Scientist: The target is an LSD1 subclass zinc finger protein from Microbacteriaceae: MTVVDGNALAGVLSEVLGPEPTVTVLCCAGCGSRGSVARTAVYCSAMGTDARCRTCDTVLVTVVEAGSARWISLPGTRATLIPLPEDRG

The starting minibinder is: QRIYNFPGWIVIARDPNFEKNMPRYYLLARIKPLYMTEMFKNPKKAKEVKERVKKLAEEVAKEFGLSKKEVEEVIKENEKDFKKLLKELQ

Here is the predicted structure of the unmutated complex.
């Protein structure tokens, strides 16, 4: 089991969230906090990978493997916010 | 690869036979997070998690037509990975 930051999910999330997935802002359904994917706490294990809200520990992103496929869910994410061009690097 | 959409899920599959076995894989994908969540909160709740998994598996099997044997095979596959996860935490 390892804990890393949300940049570890960039490859898999680029197919779901678009070309710069780690700057996408996730709104937590548990506490309402907003933070970029890059700033989530990511837990990797033999069962799969969770990205969790650092404020309330709600699971915001789940990635699991089943059948040589990656299954991606955003179970505790209320909304995804893509920064406006002025806010992007 | 192919991308599939299910309610609440996006699936990126490389296996051309994915659709043939999809109900089994869907069940596995639904039960793994239940085990992952409980491991970070309270590993002592393994029995409670197994009961939640049993109820979920019955619902999925009814919806997708999985046999009792197929459900048992998926649950056993997940349990093997869970035991490996528990050893990683020691």
């Amino acid at each position: 089991m390892t804990v890393v930051d949300g940049n570890a999910l960039a490859g898999v999330l680029s197919e779901v969230l678009g070309p710069e997935p780690t700057v996408t802002v996730l709104c937590c359904a548990g506490c309402g906090s907003r933070g970029s994917v890059a700033r989530t706490a990511v837990y990797c294990s033999a069962m799969g990978t969770d990205a969790r809200c650092r404020t309330c520990d709600t699971v915001l992103v789940t990635v699991v493997e089943a059948g040589s496929a990656r299954w991606i869910s955003l179970p505790g994410t209320r909304a995804t916010l893509i920064p406006l061009p002025e806010d992007r690097g | 690869q192919r991308i599939y959409n299910f309610p609440g899920w996006i699936v990126i599959a490389r296996d051309p036979n994915f659709e043939k076995n999809m109900p089994r894989y869907y069940l596995l994908a639904r039960i793994k997070p239940l085990y992952m969540t409980e491991m970070f909160k309270n590993p002592k709740k393994a029995k409670e998690v197994k009961e939640r998994v049993k109820k979920l598996a019955e619902e999925v099997a009814k919806e997708f037509g999985l046999s009792k044997k197929e459900v048992e095979e998926v649950i056993k596959e997940n349990e093997k990975d869970f035991k490996k996860l528990l050893k990683e935490l020691q």

Colleague: Every structure and outcome here is a prediction from a structural model, plausible but unmeasured.

Scientist: True or false: the binder substitutions L28M, K84I and L85F would cost some predicted binding.

Colleague: False; predicted binding improves, and this variant becomes the parent. In the binder's third helix, F85 keeps leucine's contact with target M47 and also reaches target S45. M28 and I84 still meet target A66 and A46, respectively, while binder E88 gains a backbone hydrogen bond to target M1. The broader ring may cover this patch better, though no substitution is tested alone.

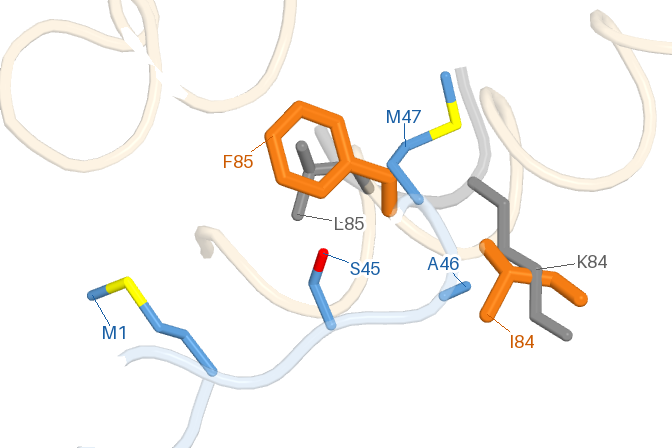
L85F and K84I near target S45, A46 and M47, with old side chains gray, new ones orange and target residues blue. Only one of the repeated predictions is pictured each time, with dashes for its possible hydrogen bonds; a bond that most other predictions lack is treated as absent in the text.

Scientist: How does predicted affinity change with I12R, A13R and E88R?

Colleague: It falls sharply, and the binder can no longer be placed reliably. In the parent's second strand, I12 lies against target E15 and I72 and pairs its backbone with target R70. Two adjacent arginines may disrupt that pairing, but E88R also puts hydrogen bonds to target M1 and A46 at risk. The parent stays.

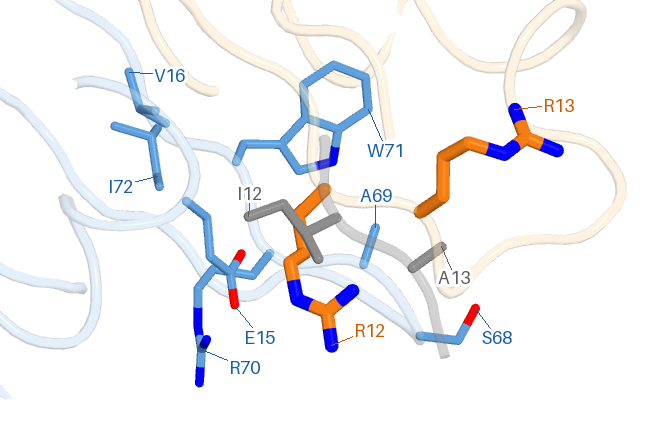
I12R and A13R near target E15, R70 and I72.

Scientist: Do W9F and F85I make this a weaker binder in the model?

Colleague: Yes, it is predicted to be weaker, so neither is kept. On the second strand, W9 spans target V64, W71, I72 and S73, whereas the smaller F9 reaches only W71 and S73. I85 still contacts target S45 and M47, but without a ring. Reduced aromatic surface at either site could be responsible.

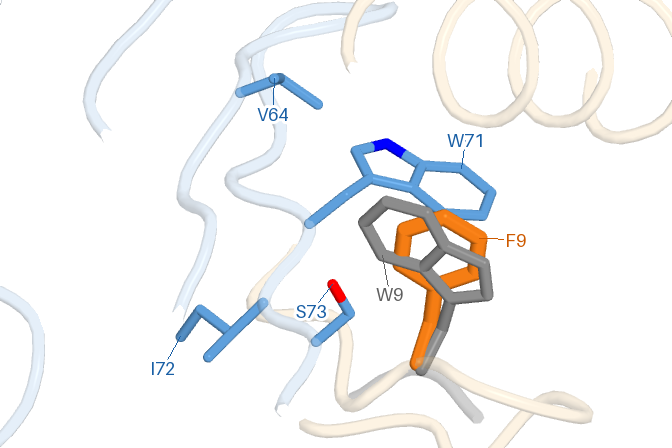
W9F beside target V64, W71, I72 and S73.

Scientist: True or false: M28L and P33E would lose some modelled binding.

Colleague: False; modelled binding increases, giving a new parent. Both sit in the first helix. The restored L28 still meets target A66, and E33 keeps proline's contact with target T62 but loses V64. The packing doesn't explain the gain. Removing a proline may suit the helix, since proline cannot donate a backbone hydrogen bond.

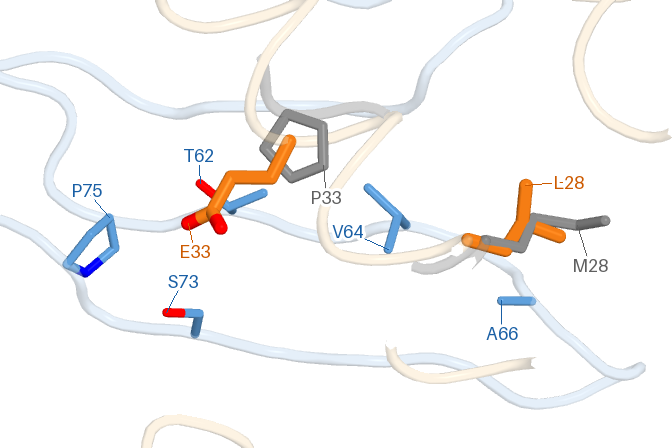
P33E and M28L near target T62, V64 and A66.

Scientist: Describe the change in predicted affinity from Q1S and A29S.

Colleague: Predicted affinity holds steady, and the parent remains. The shorter S1 gives up the binder's N-terminal hydrogen bond to target E15, suggesting that bond is dispensable. In the first helix, S29 is apparently small enough to sit against target W71 as alanine does.

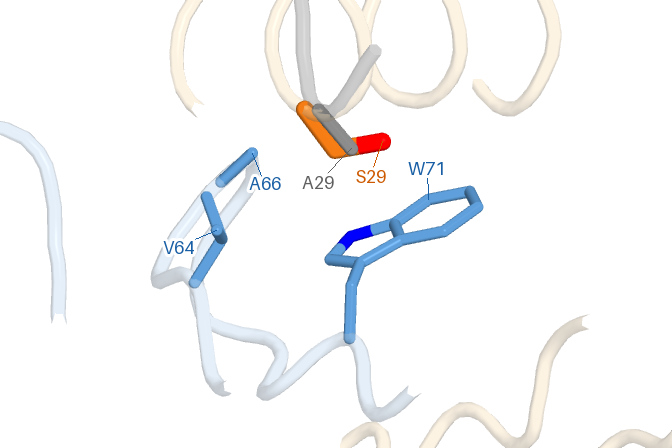
A29S near target V64, A66 and W71.

Scientist: Are F6L, F85W and E88D expected to weaken binding?

Colleague: No, expected binding is about the same, and none is adopted. L6, on the first strand, makes fuller contact with target W71. W85 covers target S45 and M47 as phenylalanine does, so there seems to be room for a larger ring. The shorter D88 loses its contact with target S45 and its hydrogen bond to the backbone of target A46.

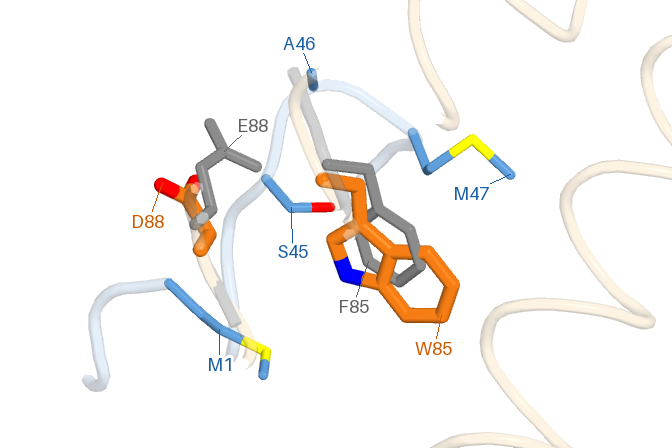
F85W and E88D near target M1, S45, A46 and M47.

Scientist: True or false: W9F paired with E33T would cost predicted binding.

Colleague: False; predicted binding is retained, with no change of parent. F9 loses target V64 but keeps W71, I72 and S73, and T33 meets target T62 as glutamate does. Phenylalanine can apparently serve here, which shifts suspicion for the earlier loss toward F85I.

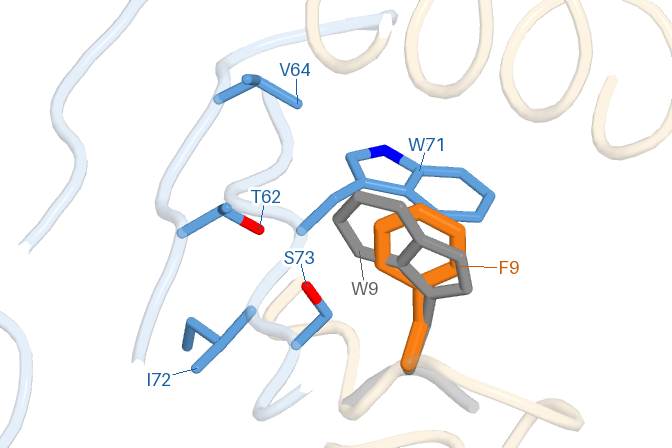
W9F with target V64, W71, I72 and S73.

Scientist: What happens to computed affinity with Q1M and D81P?

Colleague: It stays level, so the parent stands. The binder's new methionine cannot reproduce glutamine's hydrogen bond to target E15. Position 81, in the third helix, only grazes target A46 and M47 with either residue. Proline often strains a helix, but no net penalty appears here.

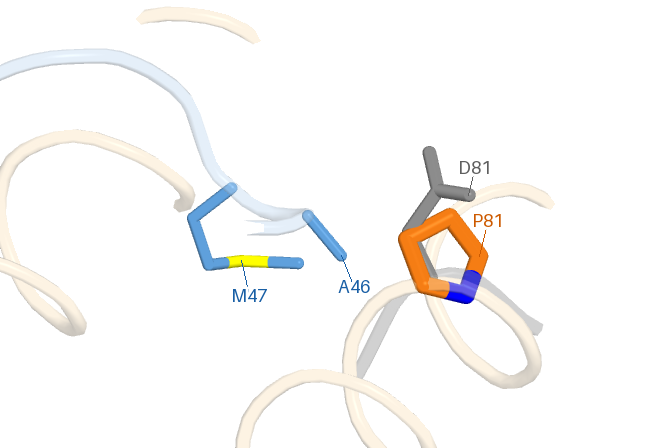
D81P near target A46 and M47.

Scientist: Does combining Q1M with R14M and F18W weaken predicted binding?

Colleague: Yes, the prediction is weaker, and the variant is set aside. At the start of the first helix, F18 contacts target A69 and W71, while W18 keeps only W71. The loop residue M14 gains a backbone hydrogen bond to target S68, and the bond to target E15 goes again. Since Q1M is tolerated in the previous variant, tryptophan's bulk or the loss of arginine is the likelier cause.

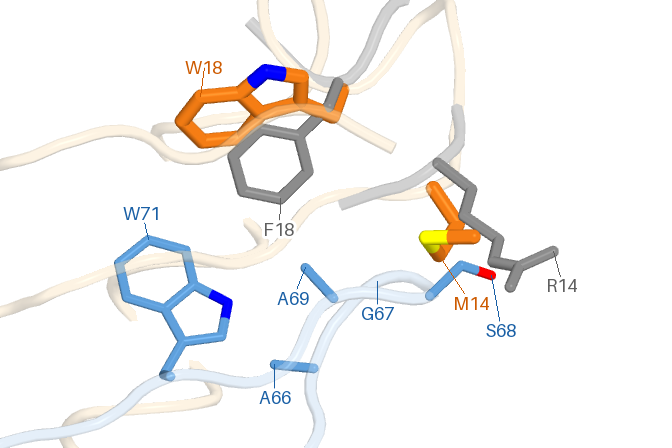
F18W and R14M near target S68, A69 and W71.

Scientist: True or false: Y26L, N78W and D81M would sacrifice some modelled binding.

Colleague: True, modelled binding is lost, and the parent is kept. L26, in the first helix, still touches target W71. In the third, W78 still touches target M47, and M81 now rests against target A46 and M47. These contacts don't account for the decline, but they show that added hydrophobic contact need not improve a design.

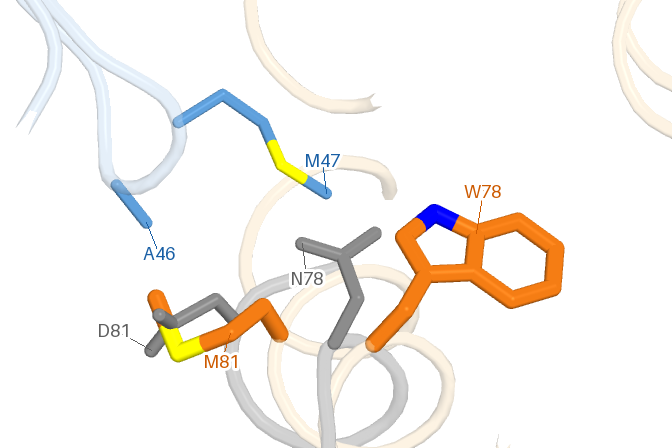
D81M and N78W beside target A46 and M47.

Scientist: How does predicted affinity respond to I12L and I84A?

Colleague: It hardly moves, and neither is carried forward. L12 preserves the backbone pairing with target R70 and the packing against E15 and I72, though it loses target V16. Another branched hydrophobic residue thus seems acceptable on this strand. A84 largely withdraws from target A46 at no evident cost.

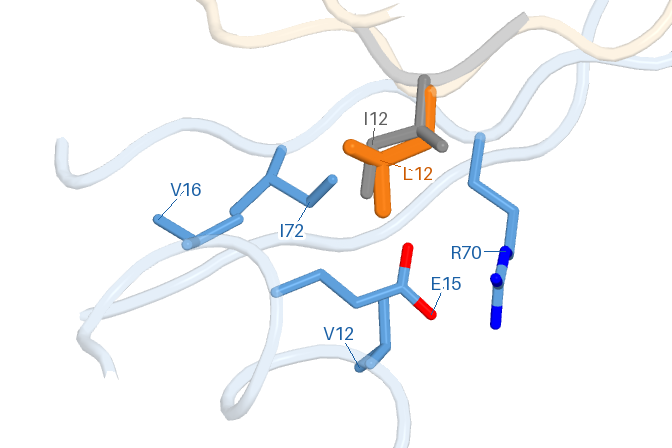
I12L near target E15, V16, R70 and I72.

Scientist: Would G8H and T37Y give a weaker binder in the model?

Colleague: No, modelled binding is essentially unchanged, and the parent stays. H8 loses the loop glycine's backbone hydrogen bond to target S73. In the first helix, Y37 keeps threonine's contact with target V59 but loses its backbone hydrogen bond to target R52. Neither bond appears essential.

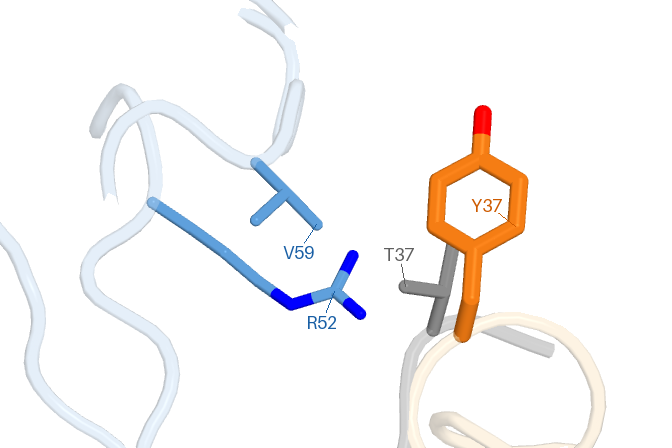
T37Y beside target R52 and V59.

Scientist: True or false: W9F together with F40P would reduce expected binding.

Colleague: False; expected binding is maintained, and so is the parent. F9 holds on to target W71 and S73 while losing V64 and I72. In the loop after the first helix, P40 meets target R52 in place of phenylalanine's partners, target M1 and Y43. That loop seems able to manage without an aromatic ring.

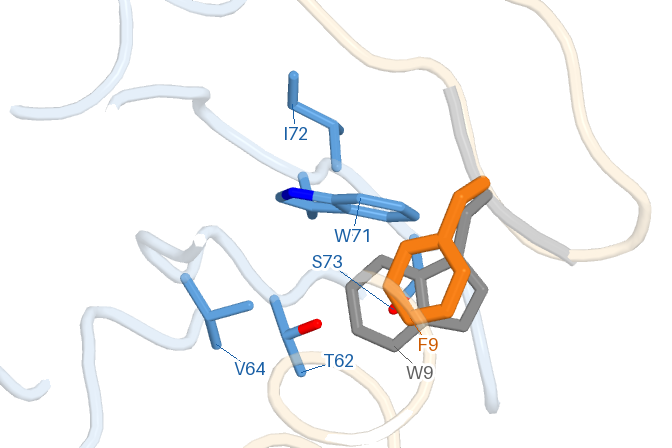
W9F near target T62, V64, W71, I72 and S73.

Scientist: Describe what I84K and F85Y do to predicted affinity.

Colleague: Predicted affinity rises, and this variant becomes the parent. The restored K84 still meets target A46, and Y85 still covers target S45 and M47. Elsewhere, binder F82 gains contact with target M47 and binder E33 with target P75, while hydrogen bonds to target E65 and R52 disappear. Lysine and tyrosine may suit a partly polar edge by keeping the packing while adding polar tips, but their contributions can't be separated.

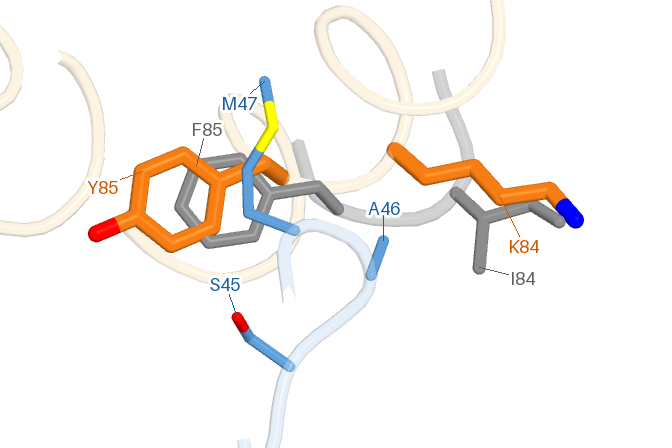
F85Y and I84K beside target S45, A46 and M47.

Scientist: Are F18N and Y85S predicted to make the binder weaker?

Colleague: Yes, predicted binding weakens, so both are dropped. N18 loses target A69 and W71 and only brushes G67 and S68. S85 scarcely reaches the patch around target S45 and M47 that tyrosine covers. Replacing rings with small polar groups probably removes useful packing at one or both sites.

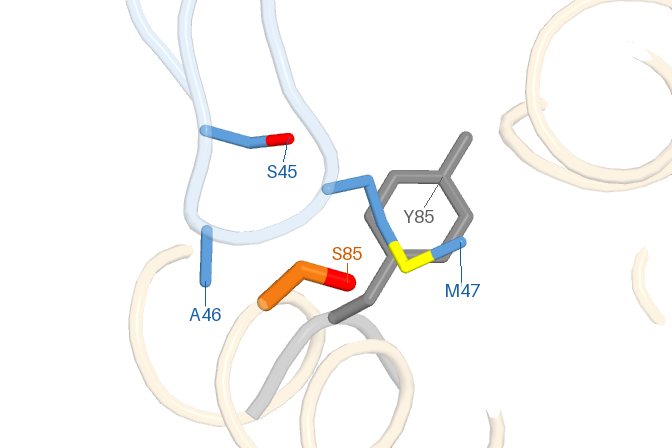
Y85S near target S45, A46 and M47.

Scientist: True or false: F18I and N78L would cost some computed binding.

Colleague: False; computed binding holds, and the parent is unchanged. I18 keeps target A69 and trades W71 for G67, while binder M22 picks up contact with target W71, perhaps compensating. L78 meets target M47 as asparagine does. Position 18 apparently needn't be aromatic.

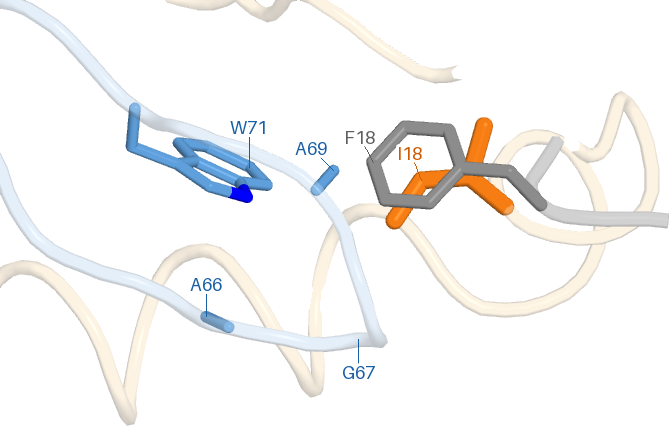
F18I near target G67, A69 and W71.

Scientist: What is the change in predicted affinity with I12K and E88D?

Colleague: It falls, and the parent stays. K12 keeps the backbone pairing with target R70 and forms a salt bridge with target E15, but loses target I72. D88 retains glutamate's contacts with target S45 and A46. E88D is tolerated in an earlier combination, so I12K is the likelier cause: a salt bridge may not repay the lost hydrophobic packing.

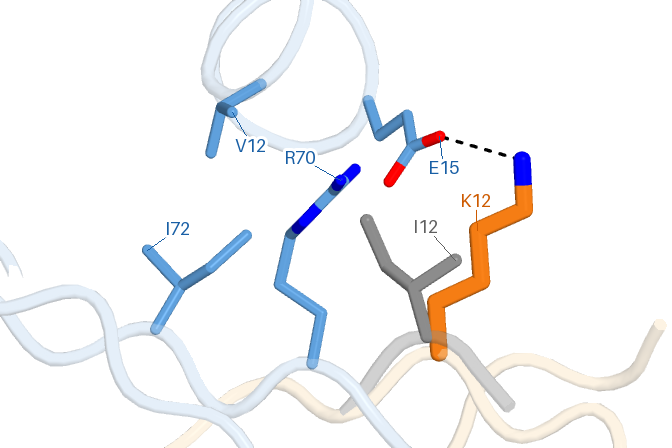
I12K near target E15, R70 and I72.

Scientist: Which design ranks highest overall?

Colleague: The one carrying P33E and L85Y relative to the start. It has a confidently modelled interface and is predicted to bind far better: QRIYNFPGWIVIARDPNFEKNMPRYYLLARIKELYMTEMFKNPKKAKEVKERVKKLAEEVAKEFGLSKKEVEEVIKENEKDFKKYLKELQ

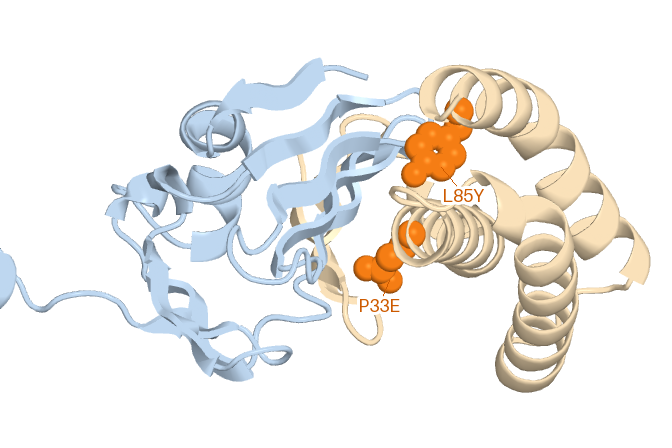
The final complex, with the target pale blue, the binder pale orange and the side chains from P33E and L85Y as orange spheres.

Scientist: What does this target want from a binder?

Colleague: The predictions favor a strand whose I10 and I12 pair with the backbone of target I72 and R70. Binder position 12 suits isoleucine or leucine, and position 9 tryptophan or, in most combinations, phenylalanine. Target W71 is surrounded by binder F6, W9, V11, F18, Y25, Y26 and A29, with a medium-sized hydrophobic residue apparently preferred at 18.

Target M47 anchors another cluster, including binder Y35, M36, F82 and Y85. An aromatic ring is favored at 85, with tyrosine in the best design. At 33, glutamate hydrogen-bonds to target T62 and S73 in the final model, though threonine also seems acceptable.

The predictions argue against positive charge at 12, proline at 33, and shrinking both 18 and 85 to small polar residues. Because every variant combines substitutions, these preferences for individual positions remain inferences.